# A nanobody against a JAB domain-containing protein

The target was a JAB domain-containing protein from the TACK group.

Target sequence: MKVSMGRMLLEAMLGLAREQHPHEVVLLLRGRTKGDTVRVEDFLVPPLAVGGSGFAEFPLHMLPIDFSIVGTAHSHPSGVLRPSVGDLNHFYGRIMILLAHPYTLTKAAAFNARGERLPIEVRD

Starting nanobody, numbered sequentially along the chain: QVQLVETGGGLVQAGGSLRLSCAASGSISNTYFMGWFRQAPGKEREFVATILLKSGFPYYADSVKGRFTISRDNGKNMVYLQMHSLKPEDTAIYYCAAGTMGSILSSEYWQYWGQGTQVTVSS

Predicted starting complex, target first:
Amino acid sequence: MKVSMGRMLLEAMLGLAREQHPHEVVLLLRGRTKGDTVRVEDFLVPPLAVGGSGFAEFPLHMLPIDFSIVGTAHSHPSGVLRPSVGDLNHFYGRIMILLAHPYTLTKAAAFNARGERLPIEVRD
Amino acid sequence: QVQLVETGGGLVQAGGSLRLSCAASGSISNTYFMGWFRQAPGKEREFVATILLKSGFPYYADSVKGRFTISRDNGKNMVYLQMHSLKPEDTAIYYCAAGTMGSILSSEYWQYWGQGTQVTVSS
């Protein structure tokens, strides 16, 4: 399984994370699955996504039923580009993208529900 | 319970400038984003610019970068779009939008919309 997304979209996510640093940002990813590729086409900022202790405080019961939600992204102000046990316990959708300080293009990584890293194909 | 009113549209020559304003009324305390979208005749509504209300961090469509500036005045519940170096391709109805759950790049998840203001750029 691999992830595909536009460069402008990834840069927008990294920019959001940079602006909110050192607070976490939490995003829902919209897109579609085609074969073994998850194509990320947009992201949403859900309500109550700022402040608190990261992913554990995201109110999953407030999510709309939206079949275009393919996963989540969140930021790691610590700079650690690996999911925590808590991140994996709150895994939602097909993929999880981490955005780590200092929020450059090389500090973004995608993971499956088992915490295995997935390739990201960045489209221009 | 949020109402948005755009002002500042009009007719302008290519290369000219306009400043759009969006006045928000009602309960906007739970709004994370405000932004501008536009729709040209026969085209889909497209993203122009958005601003994170808490931080003031702006995002722009590539077609308007360097020419348009989005800004806010949270004390007056106002968002502005300063447009310079206008082109005929910028001709559209410009809509102000706001939301508590919103996409930065897509109009689909924005909760509140103004009625729009026409911008016409003549060559």

All structures and binding effects were computed predictions, not measurements.

## The CDR loops

The first variant, Phe33Leu + Phe57Pro + Ser103Asn + Ser106Thr, ranked worse than the starting nanobody. Neither had a reliable placement on the target, so contacts could not explain the difference. The starting design remained the current lead.

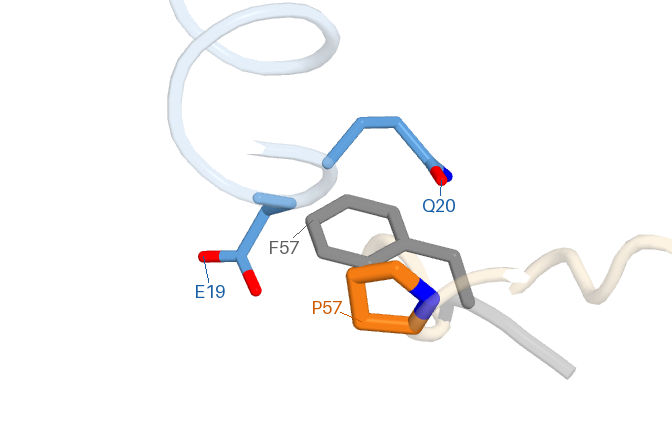
Phe57Pro with target Glu19 and Gln20, the old binder overlaid on the new pose; close-ups show old side chains in gray, new ones in orange and target residues in blue. Dashes in these pictures mark polar contacts in a single prediction; the text goes by what most predictions agree on, which may be fewer bonds.

Gly102Val + Ile104Val + Leu105Arg was predicted to strengthen binding and became the current lead. A defined pose emerged, with CDR3 along a target strand. Binder Val102 and Val104 formed main-chain hydrogen bonds with the backbone of target Val45 and Phe43, respectively, while binder Arg105 bonded to target Glu41 and Asp42. Valine favors an extended backbone and may have encouraged this pairing, although no single mutation could be credited.

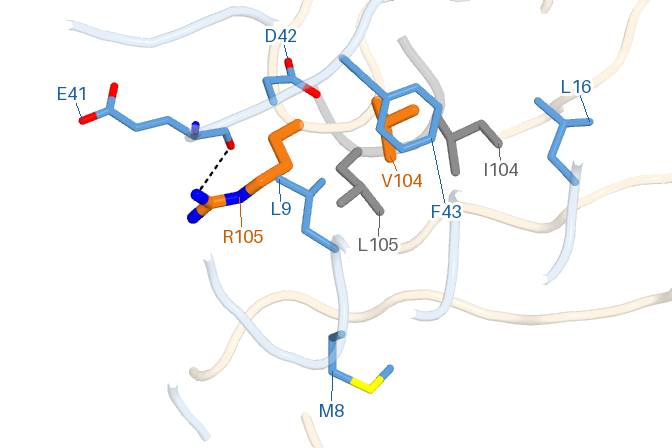
Leu105Arg and Ile104Val with target Glu41, Asp42 and Phe43.

With Ser55Asn + Thr100Val + Val102Phe + Ser103Tyr, predicted affinity fell sharply. The pose became uncertain. In the current lead, binder Ser103 hydrogen-bonded to target Arg30 and Asp42, and binder Ser55 to target Glu19. Aromatic rings at 102 and 103 may have crowded the paired strand.

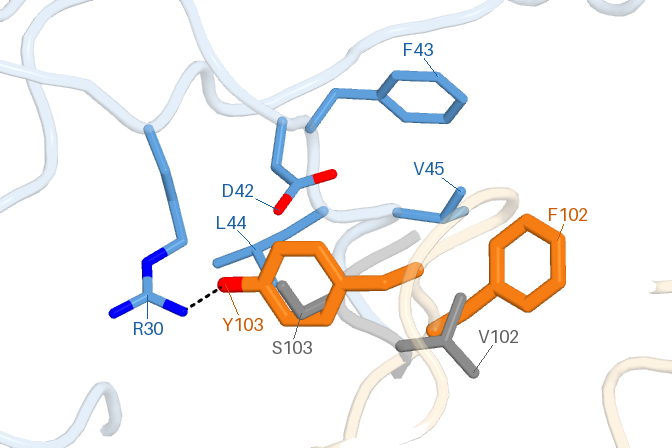
Ser103Tyr and Val102Phe with target Arg30, Asp42 and Val45.

## Side chains of CDR3

Met101Phe was expected to reduce affinity. The methionine had rested against target Val45, Pro46, Pro47 and Leu63, whereas the variant could not be placed reliably. A rigid ring may have fitted this nonpolar patch less readily, at least in this sequence background.

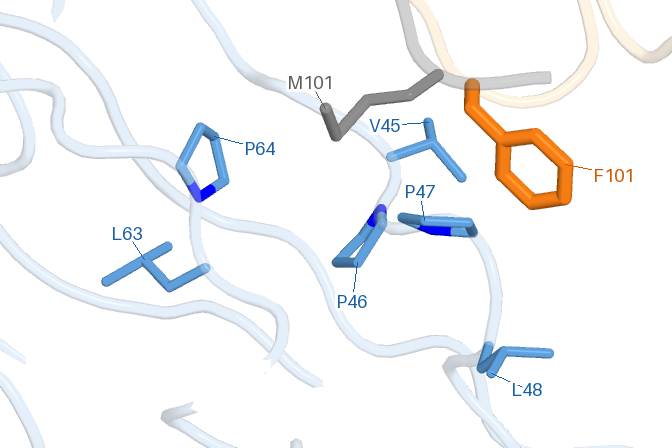
Met101Phe with target Val45, Pro46, Pro47 and Leu63.

Arg105His left predicted affinity about the same and was not kept. The histidine hydrogen-bonded to target Asp42 and touched Phe43. The pose shifted, bringing binder Tyr32 and Phe33 against the target's Pro46–Pro47 segment and breaking the bond from binder Ser103 to target Arg30. Gains and losses apparently balanced.

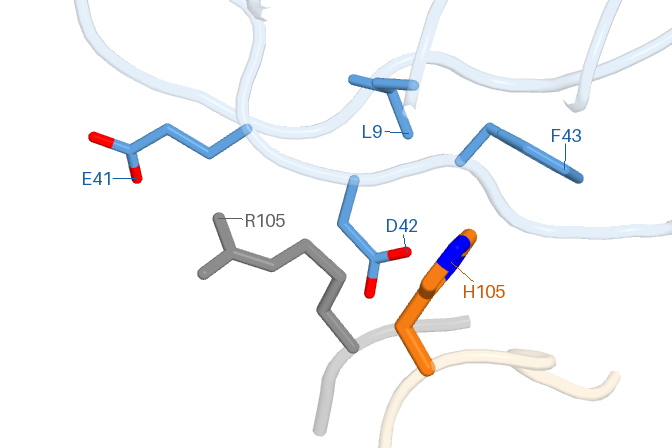
Arg105His with target Glu41, Asp42 and Phe43.

Tyr109Val was predicted to weaken binding. The tyrosine had laid its ring against target Leu44 and Pro64 and hydrogen-bonded to Asp66. Valine has neither the reach nor the hydroxyl, which probably explained why the pose became uncertain.

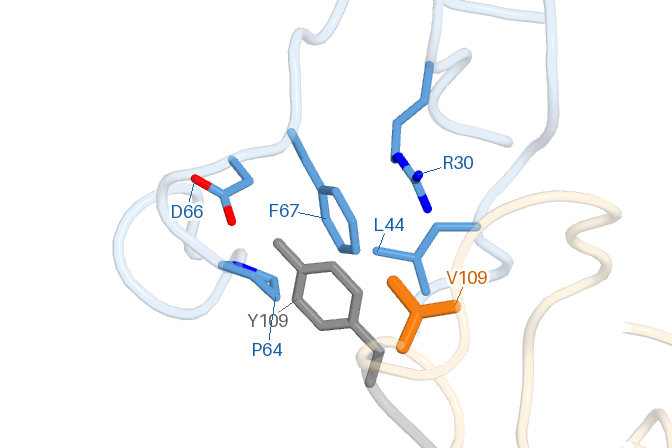
Tyr109Val with target Leu44, Pro64 and Asp66.

## CDR1, CDR2 and the target helix

Tyr32Trp ranked about level with the current lead and was set aside. This CDR1 tyrosine had only grazed target Gln20, and tryptophan found no stable partner. Binder Met101 lost touch with target Leu63, at no evident cost.

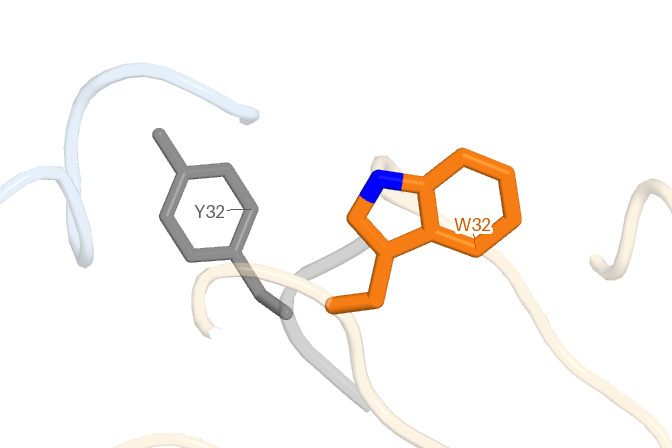
Tyr32Trp, with the old binder overlaid on the new pose and no target residue near enough to draw.

Leu52Lys + Phe57Trp + Met101Phe + Arg105Thr was expected to enhance affinity greatly and became the current lead. On the target helix, binder Lys52 kept the leucine's contact with Leu16 and added a salt bridge to Glu19. Binder Trp57 covered target Glu11 and Ala12 and extended to Gly15, where the absence of a side chain leaves room for a broad ring.

In CDR3, Phe101 added target Leu44 to the methionine's contacts, and Thr105 hydrogen-bonded to target Asp42 through both backbone and side chain. Met101Phe had ranked worse alone, so either its effect depended on its companions or they outweighed it.

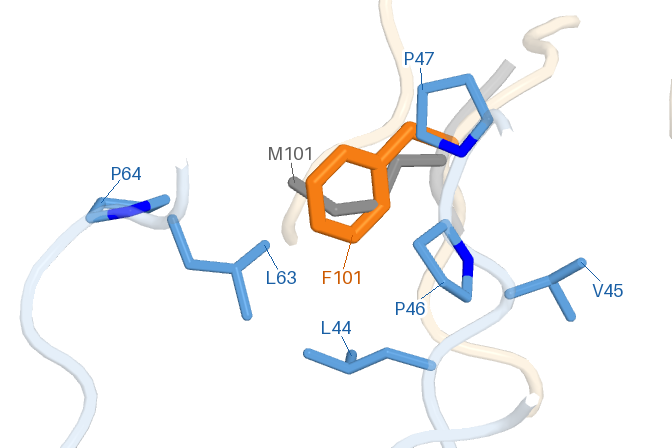
Met101Phe with target Leu44, Val45, Pro46, Pro47 and Leu63.

The modelled interface deteriorated markedly with Trp57Tyr. The pose shifted, and the tyrosine lay by target Gln20 and His23, away from Ala12 and Gly15. Binder Lys52 and Ser55 lost contacts with target Glu19, and binder Phe33 left target Leu16. The larger indole appeared to hold CDR2 in place on the helix.

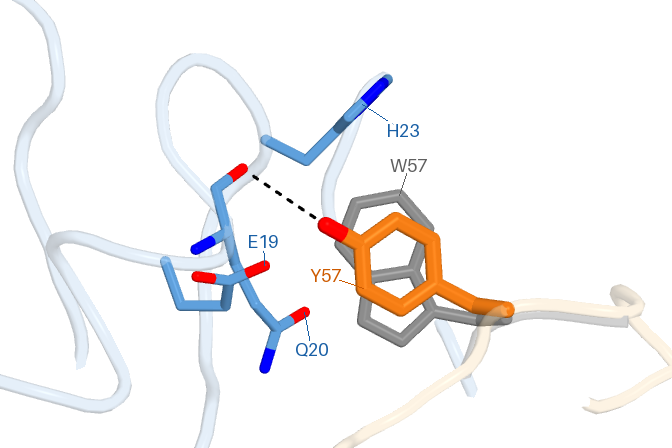
Trp57Tyr with target Glu19, Gln20 and His23, the old binder overlaid on the new pose.

Ser55Thr + Tyr59Asn + Ser103Phe + Tyr109Ser ranked far worse. No dependable pose remained. The variant removed the binder Tyr59 ring from target Met8, Leu9 and Ala12, and the Ser103 hydroxyl from target Asp42. It also shortened Tyr109, a position already sensitive on its own, so several losses probably contributed.

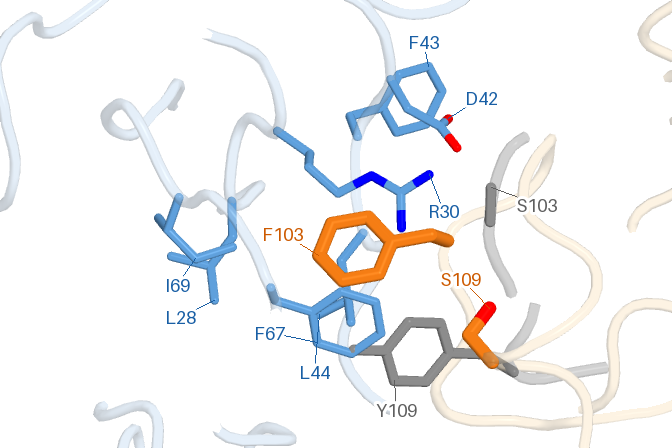
Ser103Phe and Tyr109Ser with target Arg30, Asp42 and Leu44.

For Phe33Trp + Lys52Asn + Val104Trp + Thr105Tyr, predicted affinity dropped steeply. The binder moved, and although Trp104 and Tyr105 found nonpolar contacts around target Phe43, the hydrogen bonds from these positions to the strand disappeared. Asn52 gave up the salt bridge to target Glu19, and Trp33 no longer touched target Leu16. Added bulk apparently could not replace the polar anchors.

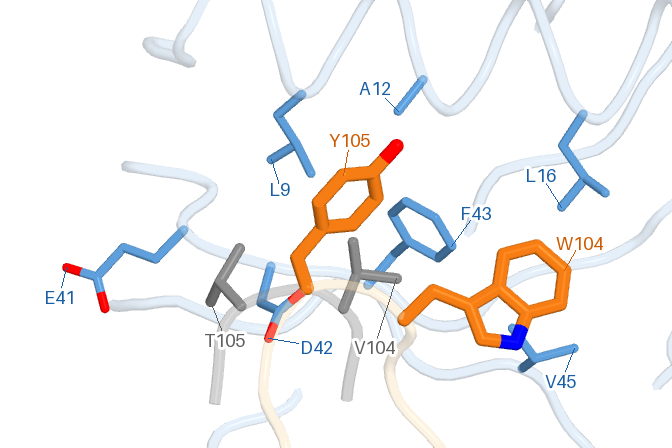
Thr105Tyr and Val104Trp with target Ala12, Leu16, Asp42 and Phe43.

Phe33Tyr was predicted to weaken binding severely. The phenylalanine had bridged target Leu16 and Val45. Tyrosine kept Val45 and hydrogen-bonded to the backbone of target Pro46, but left Leu16, while binder Lys52 and Ser55 lost contacts with target Glu19. Like tryptophan before it, a ring bearing a donor seemed to be drawn away from the helix.

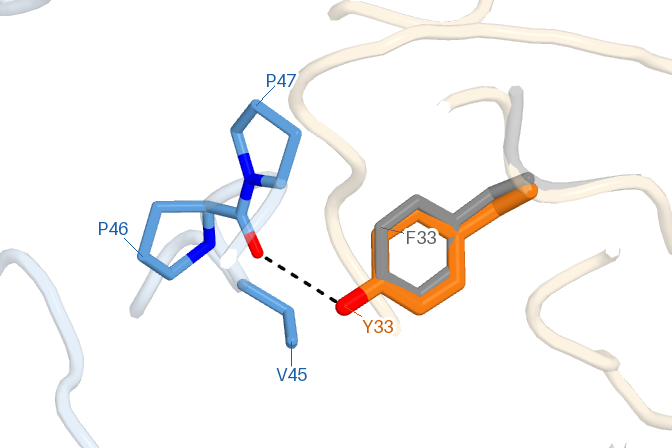
Phe33Tyr with target Val45, Pro46 and Pro47, the old binder overlaid on the new pose.

## Around the strand and helix

Phe101Asn + Val102Ala + Val104Phe + Thr105Gly was expected to reduce affinity substantially. The binder could no longer be located with confidence. Asparagine put a polar group where a ring had covered the target's nonpolar patch, and glycine removed a hydroxyl bonded to target Asp42. Alanine and glycine also favor strands less than the residues they replaced, which may have loosened the pairing.

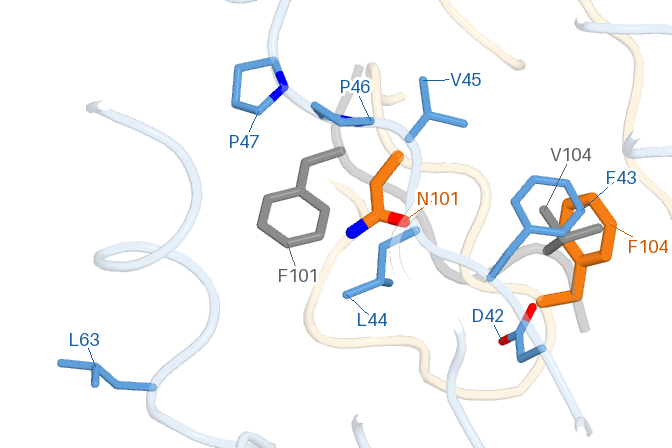
Phe101Asn and Val104Phe with target Asp42, Phe43, Val45 and Pro47.

With Pro58Thr the modelled interface improved, and this variant became the current lead. Neither residue at 58 made a lasting target contact, but neighboring Trp57 gained a hydrogen bond to the backbone of target Ala12 and reached Leu16 and Phe43. It left target Glu11, and binder Ser55 lost its backbone bond to target Glu19. Removing proline's constraint plausibly let the indole settle between helix and strand.

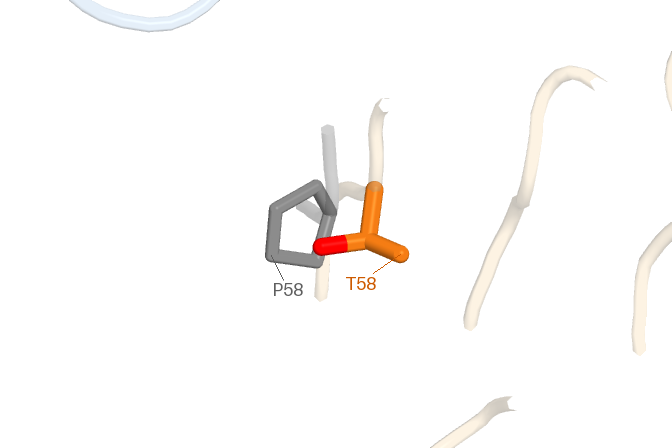
Pro58Thr, with no target residue near enough to draw.

Ser55Pro + Thr100Val + Phe101Tyr + Tyr109Phe ranked much worse. Binder Pro55 lost the serine's bond to target Glu19, and Phe109 lacked the hydroxyl for target Asp66. In a shifted pose, binder Tyr101 bonded to the backbone of target Pro59, while Trp57 left target Ala12 and Gly15. The new CDR3 contacts seemed to come at the expense of those on the helix.

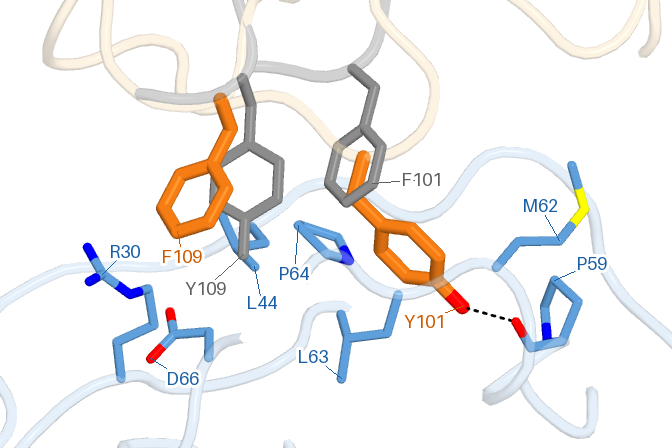
Phe101Tyr and Tyr109Phe with target Leu44, Pro59, Pro64 and Asp66.

Predicted affinity fell a long way with Ser55Gly + Val102Thr + Ser106Val + Glu108Leu. Leucine removed the salt bridge between binder Glu108 and target Arg30, and Gly55 merely brushed target Glu19. Binder positions 102 and 104 lost their backbone pairing with target Val45 and Phe43, while position 106 stayed peripheral. The combined polar losses were the likely cause.

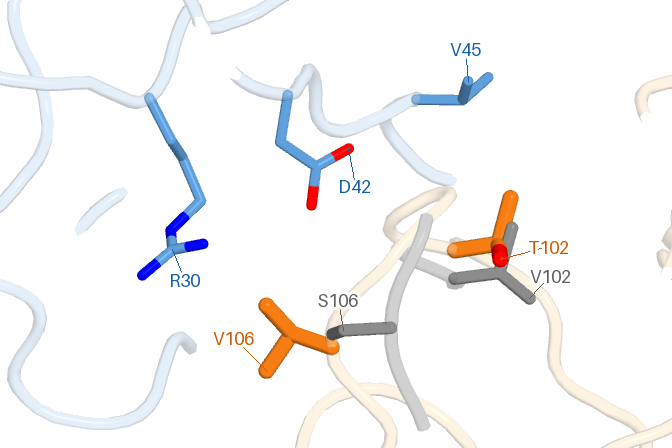
Val102Thr and Ser106Val with target Arg30, Asp42 and Val45.

Gly56Arg made little difference to predicted binding and was not adopted. The glycine had no steady partner, and arginine only skimmed target Glu19 without forming a salt bridge. Binder Ser55 and Trp57 lost nonpolar contact with target Glu19 and Phe43, respectively. A nearby opposite charge was evidently not enough.

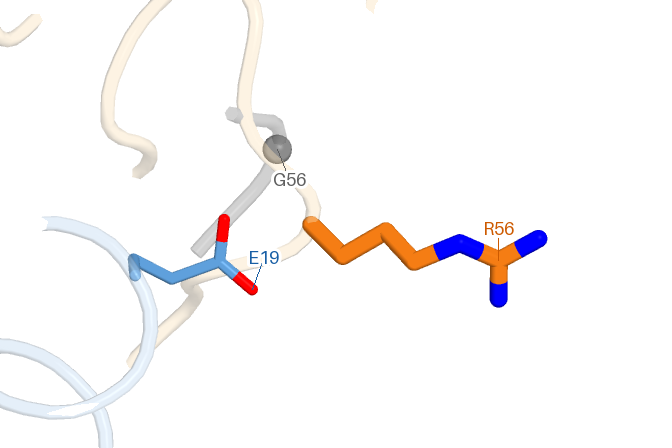
Gly56Arg with target Glu19.

Thr100Pro + Phe101Trp + Ser103Asp + Thr105Tyr ranked far below the current lead. The model gave no trustworthy pose. Aspartate replaced a donor to target Asp42 with a like charge, and tyrosine displaced the compact threonine bonded to the same residue. Proline and tryptophan may also have distorted CDR3, but their effects could not be separated.

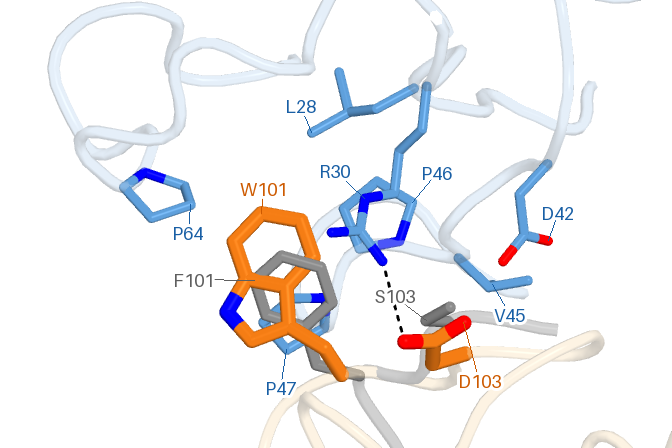
Phe101Trp and Ser103Asp with target Arg30, Asp42, Pro46 and Pro47.

## What the target wants

The best design was the Pro58Thr variant, which ranked far better than the start and had a confidently predicted interface. It carried Leu52Lys + Phe57Trp + Pro58Thr + Met101Phe + Gly102Val + Ile104Val + Leu105Thr.

Final sequence: QVQLVETGGGLVQAGGSLRLSCAASGSISNTYFMGWFRQAPGKEREFVATIKLKSGWTYYADSVKGRFTISRDNGKNMVYLQMHSLKPEDTAIYYCAAGTFVSVTSSEYWQYWGQGTQVTVSS

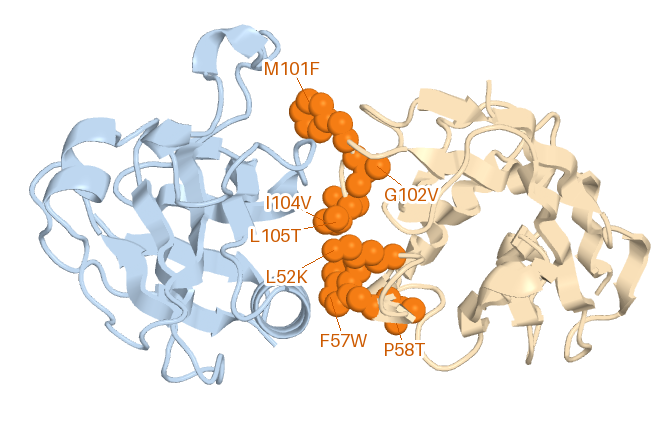
The final complex, with the target in pale blue, the binder in pale orange and side chains differing from the start as orange spheres.

The predictions favored a CDR3 paired with target residues 42–45, with valines at binder positions 102 and 104 and small donors, Ser103 and Thr105, facing target Asp42. Around this core, binder Phe101 covered target Leu44 through Pro47, Tyr109 joined nonpolar contact to a bond with target Asp66, and Glu108 paired with target Arg30. Several of these preferences rested only on combined mutations.

On the helix, the models favored binder Trp57 over target Ala12 and Gly15, with threonine rather than proline at 58. Binder Lys52 and Ser55 engaged target Glu19, Tyr59 covered target Met8 and Leu9, and Phe33 bridged target Leu16 and Val45.

Single mutations argued against a hydroxyl on the ring at binder position 33, tyrosine in place of Trp57, and a short side chain at 109. Combined variants suggested avoiding bulky aromatics at 102–105, negative charge facing target Asp42, and loss of the partners for target Glu19 and Arg30. The substitutions tried at binder positions 32 and 56 offered no predicted gain.